# Tuning a nanobody against a SAM domain-containing protein

The target is a SAM domain-containing protein from Glomeraceae.

Target sequence: MSEIIHYDTEELISYLRVHDDLQQLIEEDFDIIRKERITGRSFLKLTEEKLRSYGMKGGPASDLADFVESLREKLGINSR

Starting nanobody, numbered sequentially along the chain: QVQLVESGGGLVQAGGSLRLSCAASGFTSSIRALHWYRQAPGKEREWVAAIRTKDGATHYADSVKGRFTISRDNAKNTVYLQMNSLKPEDTAVYYCNVFEQLSLLVANFYWGQGTQVTVSA

Co-folded model of the target and the binder:
Amino acid sequence: MSEIIHYDTEELISYLRVHDDLQQLIEEDFDIIRKERITGRSFLKLTEEKLRSYGMKGGPASDLADFVESLREKLGINSR
Amino acid sequence: QVQLVESGGGLVQAGGSLRLSCAASGFTSSIRALHWYRQAPGKEREWVAAIRTKDGATHYADSVKGRFTISRDNAKNTVYLQMNSLKPEDTAVYYCNVFEQLSLLVANFYWGQGTQVTVSA
Repeated sequence: MSEIIHYDTEELISYLRVHDDLQQLIEEDFDIIRKERITGRSFLKLTEEKLRSYGMKGGPASDLADFVESLREKLGINSR
Repeated sequence: QVQLVESGGGLVQAGGSLRLSCAASGFTSSIRALHWYRQAPGKEREWVAAIRTKDGATHYADSVKGRFTISRDNAKNTVYLQMNSLKPEDTAVYYCNVFEQLSLLVANFYWGQGTQVTVSA
């Protein structure tokens, strides 16, 4: 049993792959997450700007950033 | 209580085929995805293929596209990897992985013990 904050990179990608809000993402987008070695902990700190700086296209980057914000709200960590 | 039983590995010549199976049981919540991973000697474990249970959508690593097929038997809760046109670089221990989601924020990831695939030149 593992909360998202403890996911390694492949666990995180598996989680993202099944999420309905992220169905538009393709394996190219997940390969960026893998290349940057993003884990569940670092995922929760991502911004659209960081994702774009890694080479992700604007659409997927915006969608992932929105998803991160929604998770932070549910986890009670919406401080900036 | 949770059991993942892999089978189907073995020694095969390049150009040959193998079919791997993974029987999954003992889960109390929704299985959302089933995966195959592999690990070659001296390398990190790499993702090979995934199948979503909701709609049966399949995903593949570039290195296996067109050669490998992941499929599922919903009645038996079994996942398969049909491996065709095998190459020596496919030699690895192949692992079944099950993603069980408990809630939006909590999941379990289960690993089988692996099955050896050896592809000789």

All structures and binding outcomes here are a computer model's predictions, not measurements.

## Design 1: positions 32, 99 and 105

Changing the nanobody's arginine 32 to lysine, phenylalanine 99 to arginine and leucine 105 to tyrosine ranks far lower than the start, which remains the parent sequence. In the parent, Arg32 in CDR1 holds the target's Val18, while in CDR3 Phe99 covers target Tyr15 and Val18, and Leu105 meets target Ile4 and Leu75. The variant cannot be placed reliably, and no single substitution can be blamed.

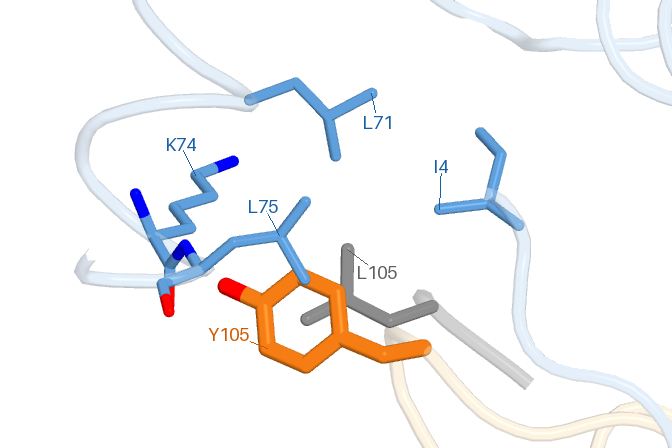
Leucine 105 to tyrosine, with the old side chain gray, the new one orange, and target residues including Ile4 and Leu75 blue. Only one of the repeated predictions is pictured each time, with dashes for its possible hydrogen bonds; the text goes by what most predictions agree on, which may be fewer bonds.

## Design 2: position 105

Leucine 105 to histidine ranks lower than the parent sequence. Histidine keeps the backbone pairing with target Ile4 and the contact with Leu75, adding packing against Ile4 and a backbone hydrogen bond to Tyr7. The binder's Arg32 also gains a salt bridge to target Asp20, so the contacts do not explain the drop.

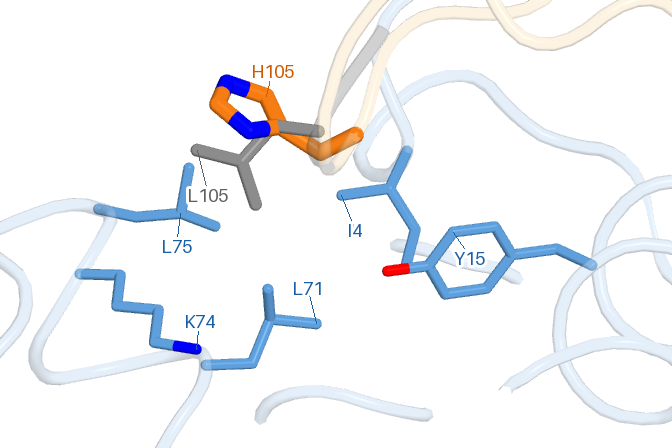
Leucine 105 to histidine, beside target Ile4, Tyr15 and Leu75.

## Design 3: position 33

With alanine 33 to asparagine in CDR1, the design ranks lower. Alanine only grazes the target's Val18, and the variant has no dependable structure. There may be little room here for a larger, polar group.

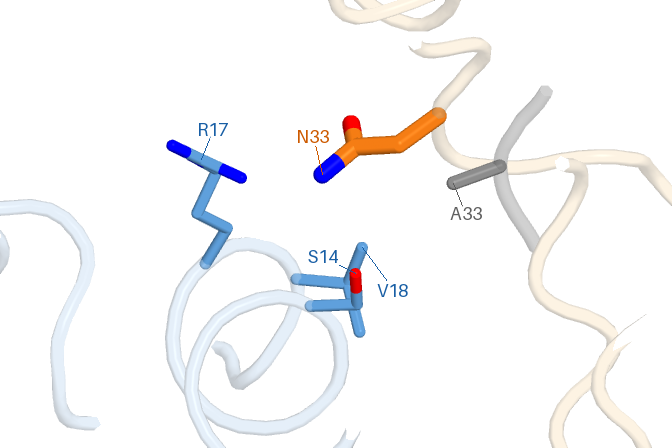
Alanine 33 to asparagine, near target Ser14, Arg17 and Val18.

## Design 4: positions 99, 104 and 106

Three CDR3 substitutions, phenylalanine 99 to tyrosine, leucine 104 to isoleucine and valine 106 to serine, together rank lower. Tyr99 and Ser106 keep their predecessors' partners. Ile104 still reaches target Lys74 but loses His19, Leu71 and the backbone hydrogen bond to Tyr15. Elsewhere, binder His35 loses its hydrogen bond to target Ser14, while Arg32 gains the salt bridge to target Asp20. Position 104 is the likeliest cause, though it is not isolated.

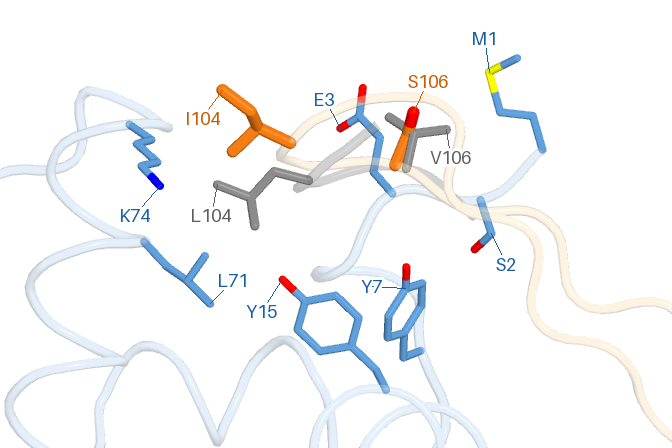
Leucine 104 to isoleucine and valine 106 to serine, with target Met1, Tyr15, Leu71 and Lys74.

## Design 5: position 109

Taking phenylalanine 109 to lysine lowers the rank. This CDR3 ring lies against target Tyr7 and Glu11. Lysine could in principle pair with the glutamate, but no trustworthy arrangement emerges, suggesting that a flat aromatic face suits the patch better.

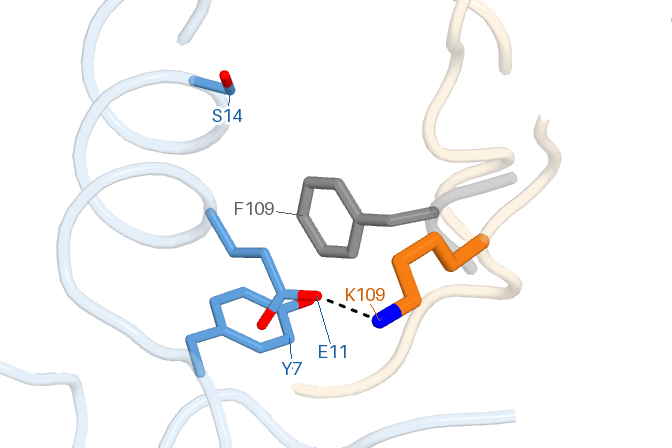
Phenylalanine 109 to lysine, facing target Tyr7, Glu11 and Ser14.

## Design 6: position 99

Phenylalanine 99 to serine ranks below the parent sequence. The ring spans Tyr15 and Val18 on a target helix, whereas serine merely brushes Ser14. The cost probably comes from uncovering that hydrophobic surface.

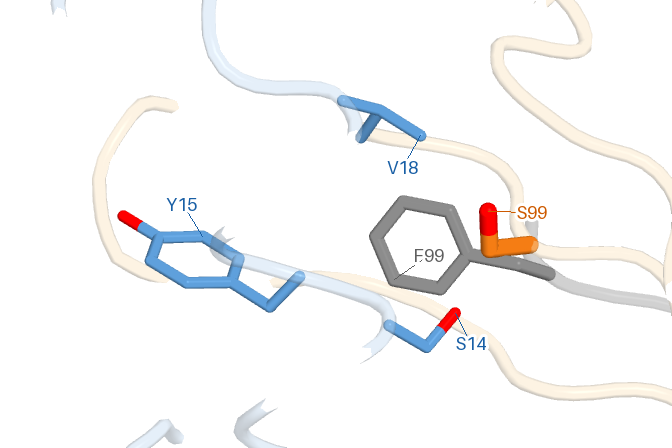
Phenylalanine 99 to serine, opposite target Ser14, Tyr15 and Val18.

## Design 7: position 108

The rank hardly moves with asparagine 108 to isoleucine in CDR3, and the substitution is not kept. Isoleucine still rests on target Met1 but cannot make asparagine's hydrogen bond to its backbone, and binder Leu104 loses touch with target His19. Neither interaction appears essential.

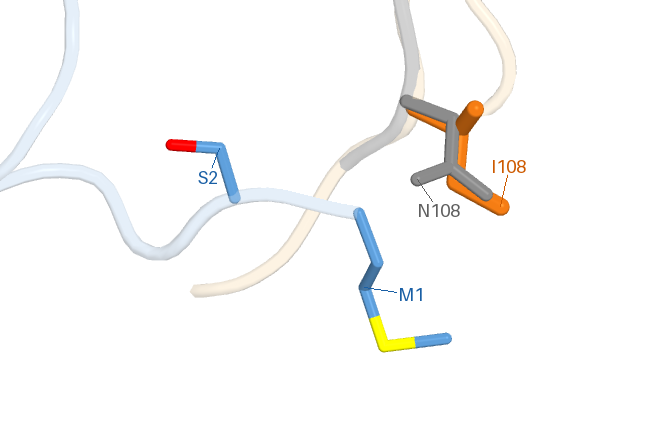
Asparagine 108 to isoleucine, alongside target Met1 and Ser2.

## Design 8: position 104

Changing leucine 104 to lysine gives a lower-ranking design. Leucine nestles among target His19, Leu71 and Lys74, with its backbone bonded to Tyr15. The variant's placement is uncertain, but a positive charge is plausibly unwelcome in a partly hydrophobic site bordered by another lysine.

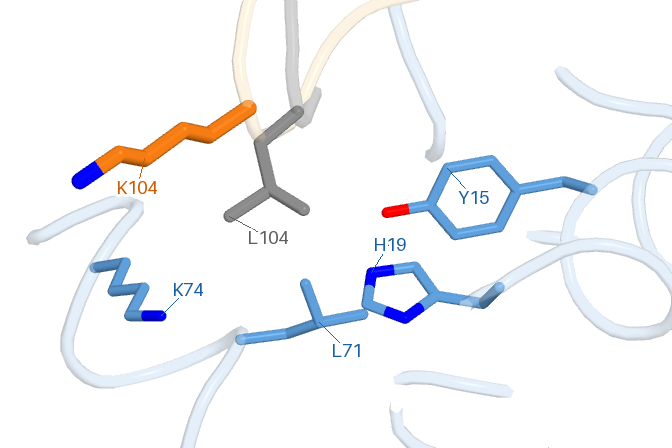
Leucine 104 to lysine, among target Tyr15, His19, Leu71 and Lys74.

## Design 9: position 107

Alanine 107 to arginine ranks far lower. This CDR3 alanine works through its main chain, hydrogen bonding to the backbone of target Ser2 and to Tyr7. Arginine yields no credible complex, perhaps because its bulk prevents so close an approach.

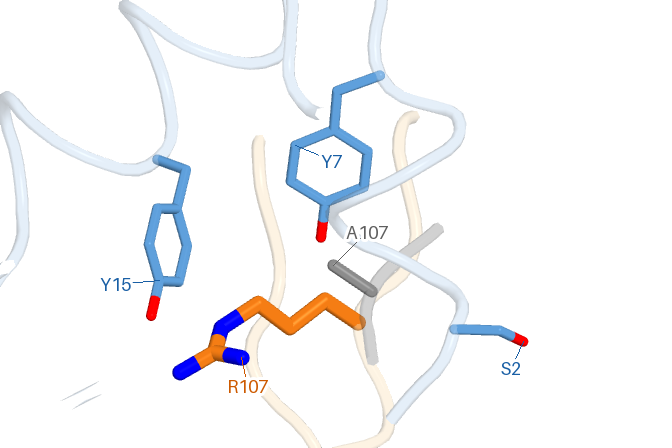
Alanine 107 to arginine, near target Ser2, Tyr7 and Tyr15.

## Design 10: position 105

The design carrying leucine 105 to alanine ranks lower. Alanine preserves both the backbone pairing with target Ile4 and the contact with Leu75. Target Ser14 switches its hydrogen bond from binder His35 to framework Tyr37, and binder Arg32 gains the salt bridge to target Asp20. These shifts offer no clear reason for the loss.

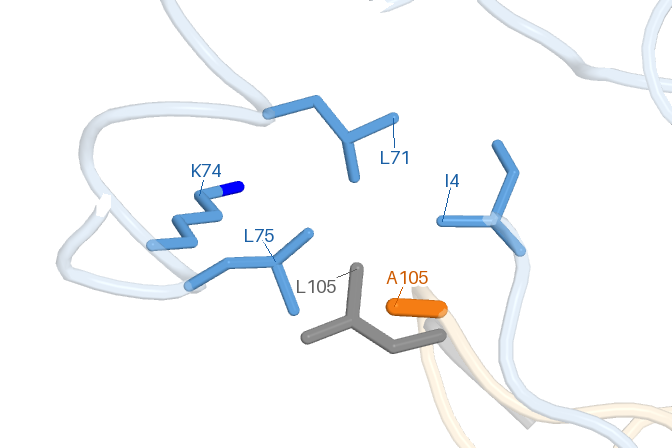
Leucine 105 to alanine, with target Ile4, Leu71, Lys74 and Leu75.

## Design 11: position 101

With glutamine 101 to arginine in CDR3, the rank falls steeply. Glutamine makes only glancing contact with target Tyr15, Val18 and His19, yet the variant cannot be positioned with confidence. A long, charged side chain may fit poorly against this largely nonpolar patch.

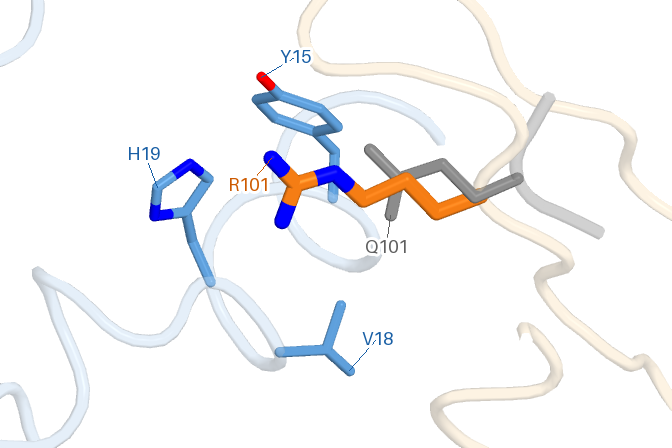
Glutamine 101 to arginine, beside target Tyr15, Val18 and His19.

## Design 12: position 105

Leucine 105 to aspartate ranks higher, and this design becomes the parent sequence. Aspartate retains the backbone pairing with target Ile4 and the Leu75 contact, adding packing against Ile4 and a backbone hydrogen bond to Tyr7. Binder Ala107 gives up its own bond to that tyrosine, and Leu104 trades target His19 for Leu75.

Histidine makes the same contacts at 105 and ranks lower, so those alone cannot explain the gain. The negative charge may suit the nearby target Lys74, although no salt bridge is seen.

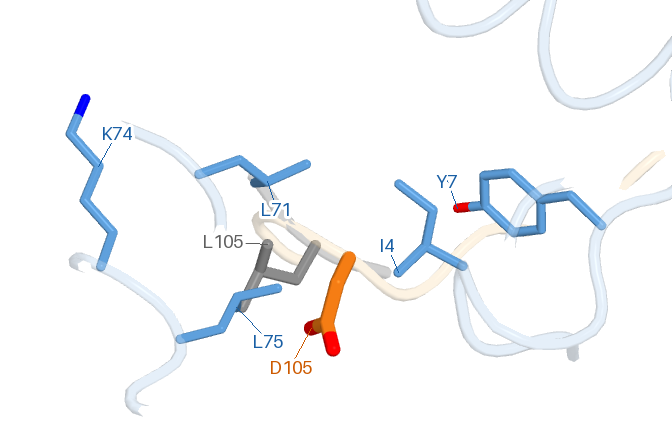
Leucine 105 to aspartate, with target Ile4, Tyr7, Lys74 and Leu75.

## Design 13: position 57

Alanine 57 to arginine in CDR2 ranks higher than the new parent sequence and is carried forward. Alanine has no stable partner, whereas arginine reaches the backbone of target Gln23. That added hydrogen bond plausibly outweighs the contact lost between binder Arg52 and target Val18.

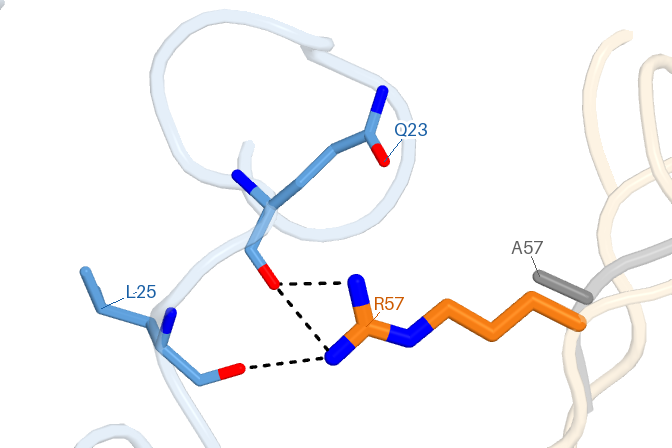
Alanine 57 to arginine, near target Gln23 and Leu25.

## Design 14: position 102

Leucine 102 to isoleucine ranks about level with the parent sequence, which stays in place. Either CDR3 side chain leans on target Met1, so this hydrophobic contact seems indifferent to where the chain branches.

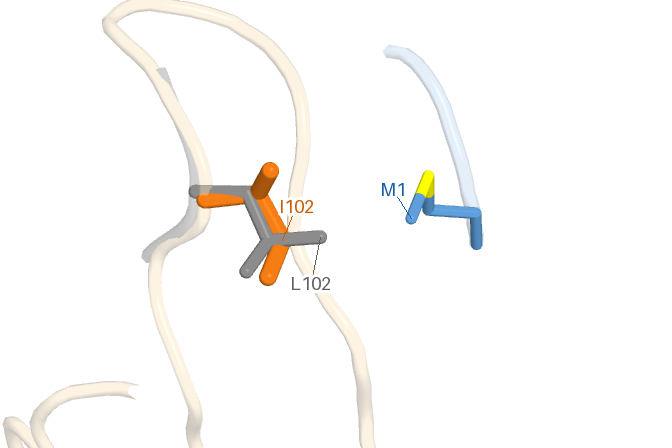
Leucine 102 to isoleucine, next to target Met1.

## Design 15: position 32

Changing arginine 32 to glutamate sends the rank far lower. Arginine lies against target Val18 and hydrogen bonds to its backbone, while glutamate finds no lasting contact. Hydrogen bonds from binder Arg52 to target Arg17 and from Asp105 to target Tyr7 also disappear. A carboxylate cannot donate to a backbone carbonyl, and target Asp20 may repel it too.

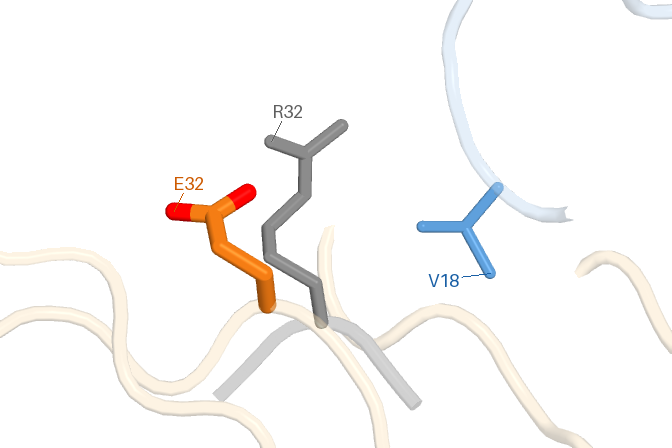
Arginine 32 to glutamate, beside target Val18.

## Design 16: positions 57, 101 and 105

Combining arginine 57 to isoleucine, glutamine 101 to methionine and aspartate 105 to leucine ranks far lower. Ile57 loses the bond to target Gln23. Leu105 gives up packing against target Ile4, the bond to target Tyr7 returns to binder Ala107, and Leu104 leaves target Leu75. Met101 does gain contact with target Tyr15 and His19. Removing both earlier improvements probably explains the fall, leaving methionine's own effect unknown.

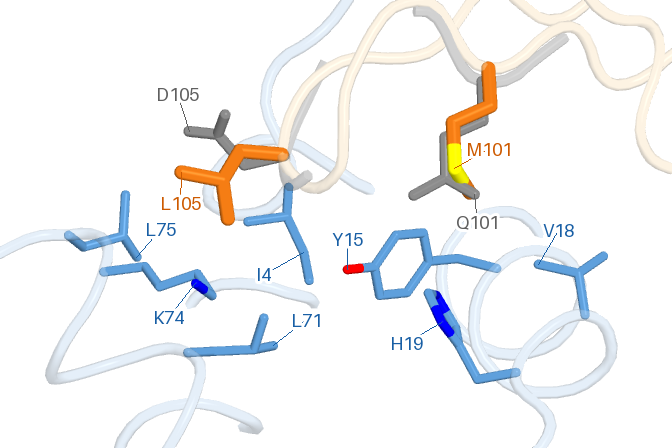
Aspartate 105 to leucine and glutamine 101 to methionine, with target Ile4, Tyr15, His19 and Leu75.

## Design 17: position 52

Arginine 52 to serine in CDR2 ranks lower. In the parent sequence, arginine hydrogen bonds to the backbone of target Arg17 and forms a salt bridge with Asp20; serine only skims Val18. Binder Phe99 gains contact with target Ser14, but Arg32 loses its packing against target Val18, and Asp105 sits near the like-charged target Glu3. Losing arginine's reach and charge is the simplest reading.

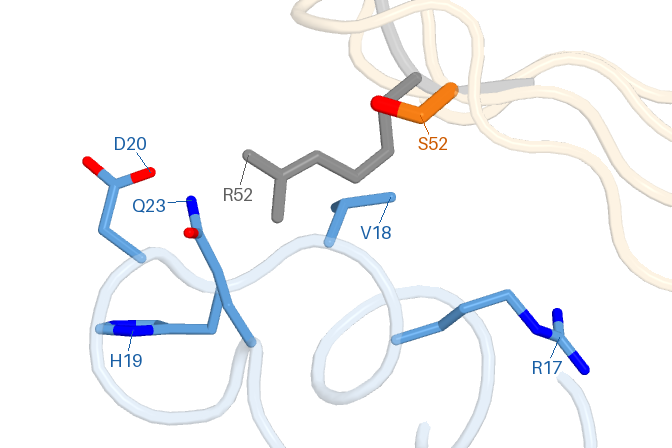
Arginine 52 to serine, opposite target Arg17, Val18 and Asp20.

## Design 18: positions 101, 106 and 109

Together, glutamine 101 to leucine, valine 106 to leucine and phenylalanine 109 to tryptophan rank higher, and all three enter the parent sequence. Leu101 settles against target Tyr15, which glutamine scarcely reaches, and Leu106 keeps the contact with target Met1. Trp109 preserves the packing against target Tyr7 and Glu11, and its indole adds a hydrogen bond to Ser14, which binder His35 relinquishes.

Nearby, binder Ala107 now rests against target Tyr7. Asp105 touches target Glu3 and bonds to the Ile4 backbone through its side chain instead of its main chain. Fuller coverage of the two target tyrosines may drive the gain, but the credit cannot be divided.

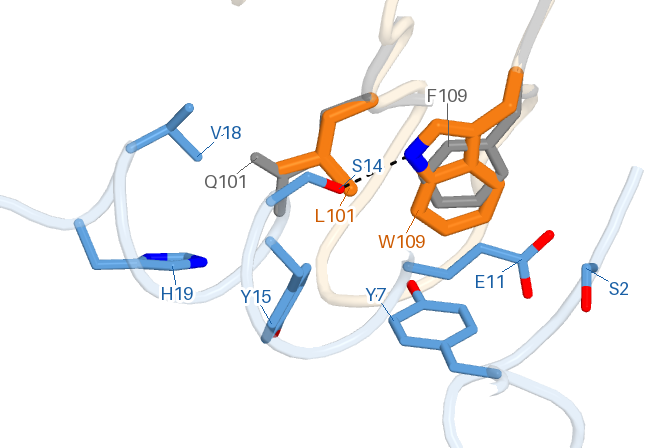
Phenylalanine 109 to tryptophan and glutamine 101 to leucine, with target Tyr7, Glu11, Ser14 and Tyr15.

## Design 19: position 101

Leucine 101 to isoleucine ranks far lower, so leucine stays. It lies against target Tyr15, whereas the isoleucine variant has no reliable placement. Since the two match in size and are similarly hydrophobic, branching next to the backbone may be what disturbs the loop.

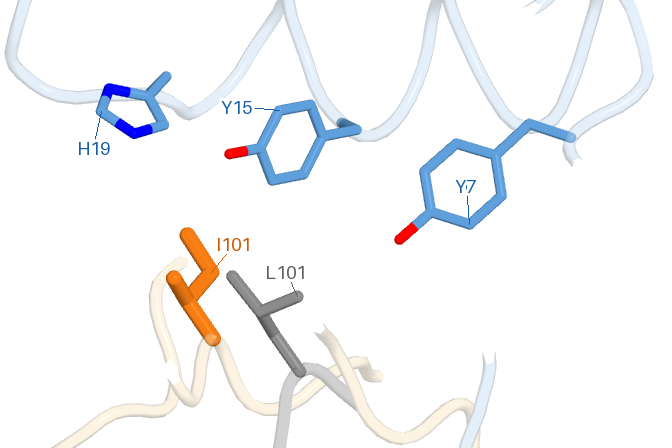
Leucine 101 to isoleucine, near target Tyr7, Tyr15 and His19.

## What the predictions favor

Design 18 is the best overall, ranking far higher than the start with a confidently predicted interface. It carries Arg57, Leu101, Asp105, Leu106 and Trp109.

Final sequence: QVQLVESGGGLVQAGGSLRLSCAASGFTSSIRALHWYRQAPGKEREWVAAIRTKDGRTHYADSVKGRFTISRDNAKNTVYLQMNSLKPEDTAVYYCNVFELLSLDLANWYWGQGTQVTVSA

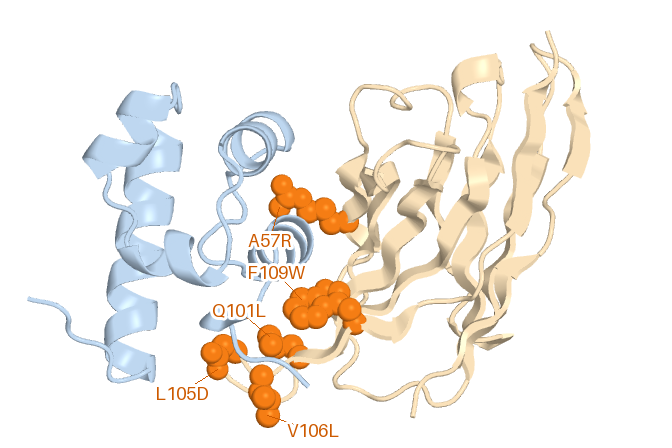
The final complex, with the target pale blue, the binder pale orange and side chains that differ from the start as orange spheres.

In CDR3, the predictions favor aromatic and hydrophobic cover for the target's helices: Phe99 over target Tyr15 and Val18, Leu101 against Tyr15, Leu104 against Leu71, Lys74 and Leu75, and an aromatic ring at 109 over Tyr7 and Glu11. Where the loop runs along the target's N-terminus, they favor a small residue at 107 and, among those tried, aspartate at 105. Binder positions 102 and 108, both on target Met1, tolerate isoleucine.

In CDR1 and CDR2, the preference is for long, positive hydrogen-bond donors. Arginines at 32, 52 and 57 reach the backbones of target Val18, Arg17 and Gln23 respectively, and binder Arg52 and Lys54 pair with target Asp20.

The predictions argue against making binder positions 101, 104, 107 or 109 basic, placing an acid at 32 or asparagine at 33, shrinking 52 or 99 to serine, and using isoleucine at 101 or, less certainly, at 104.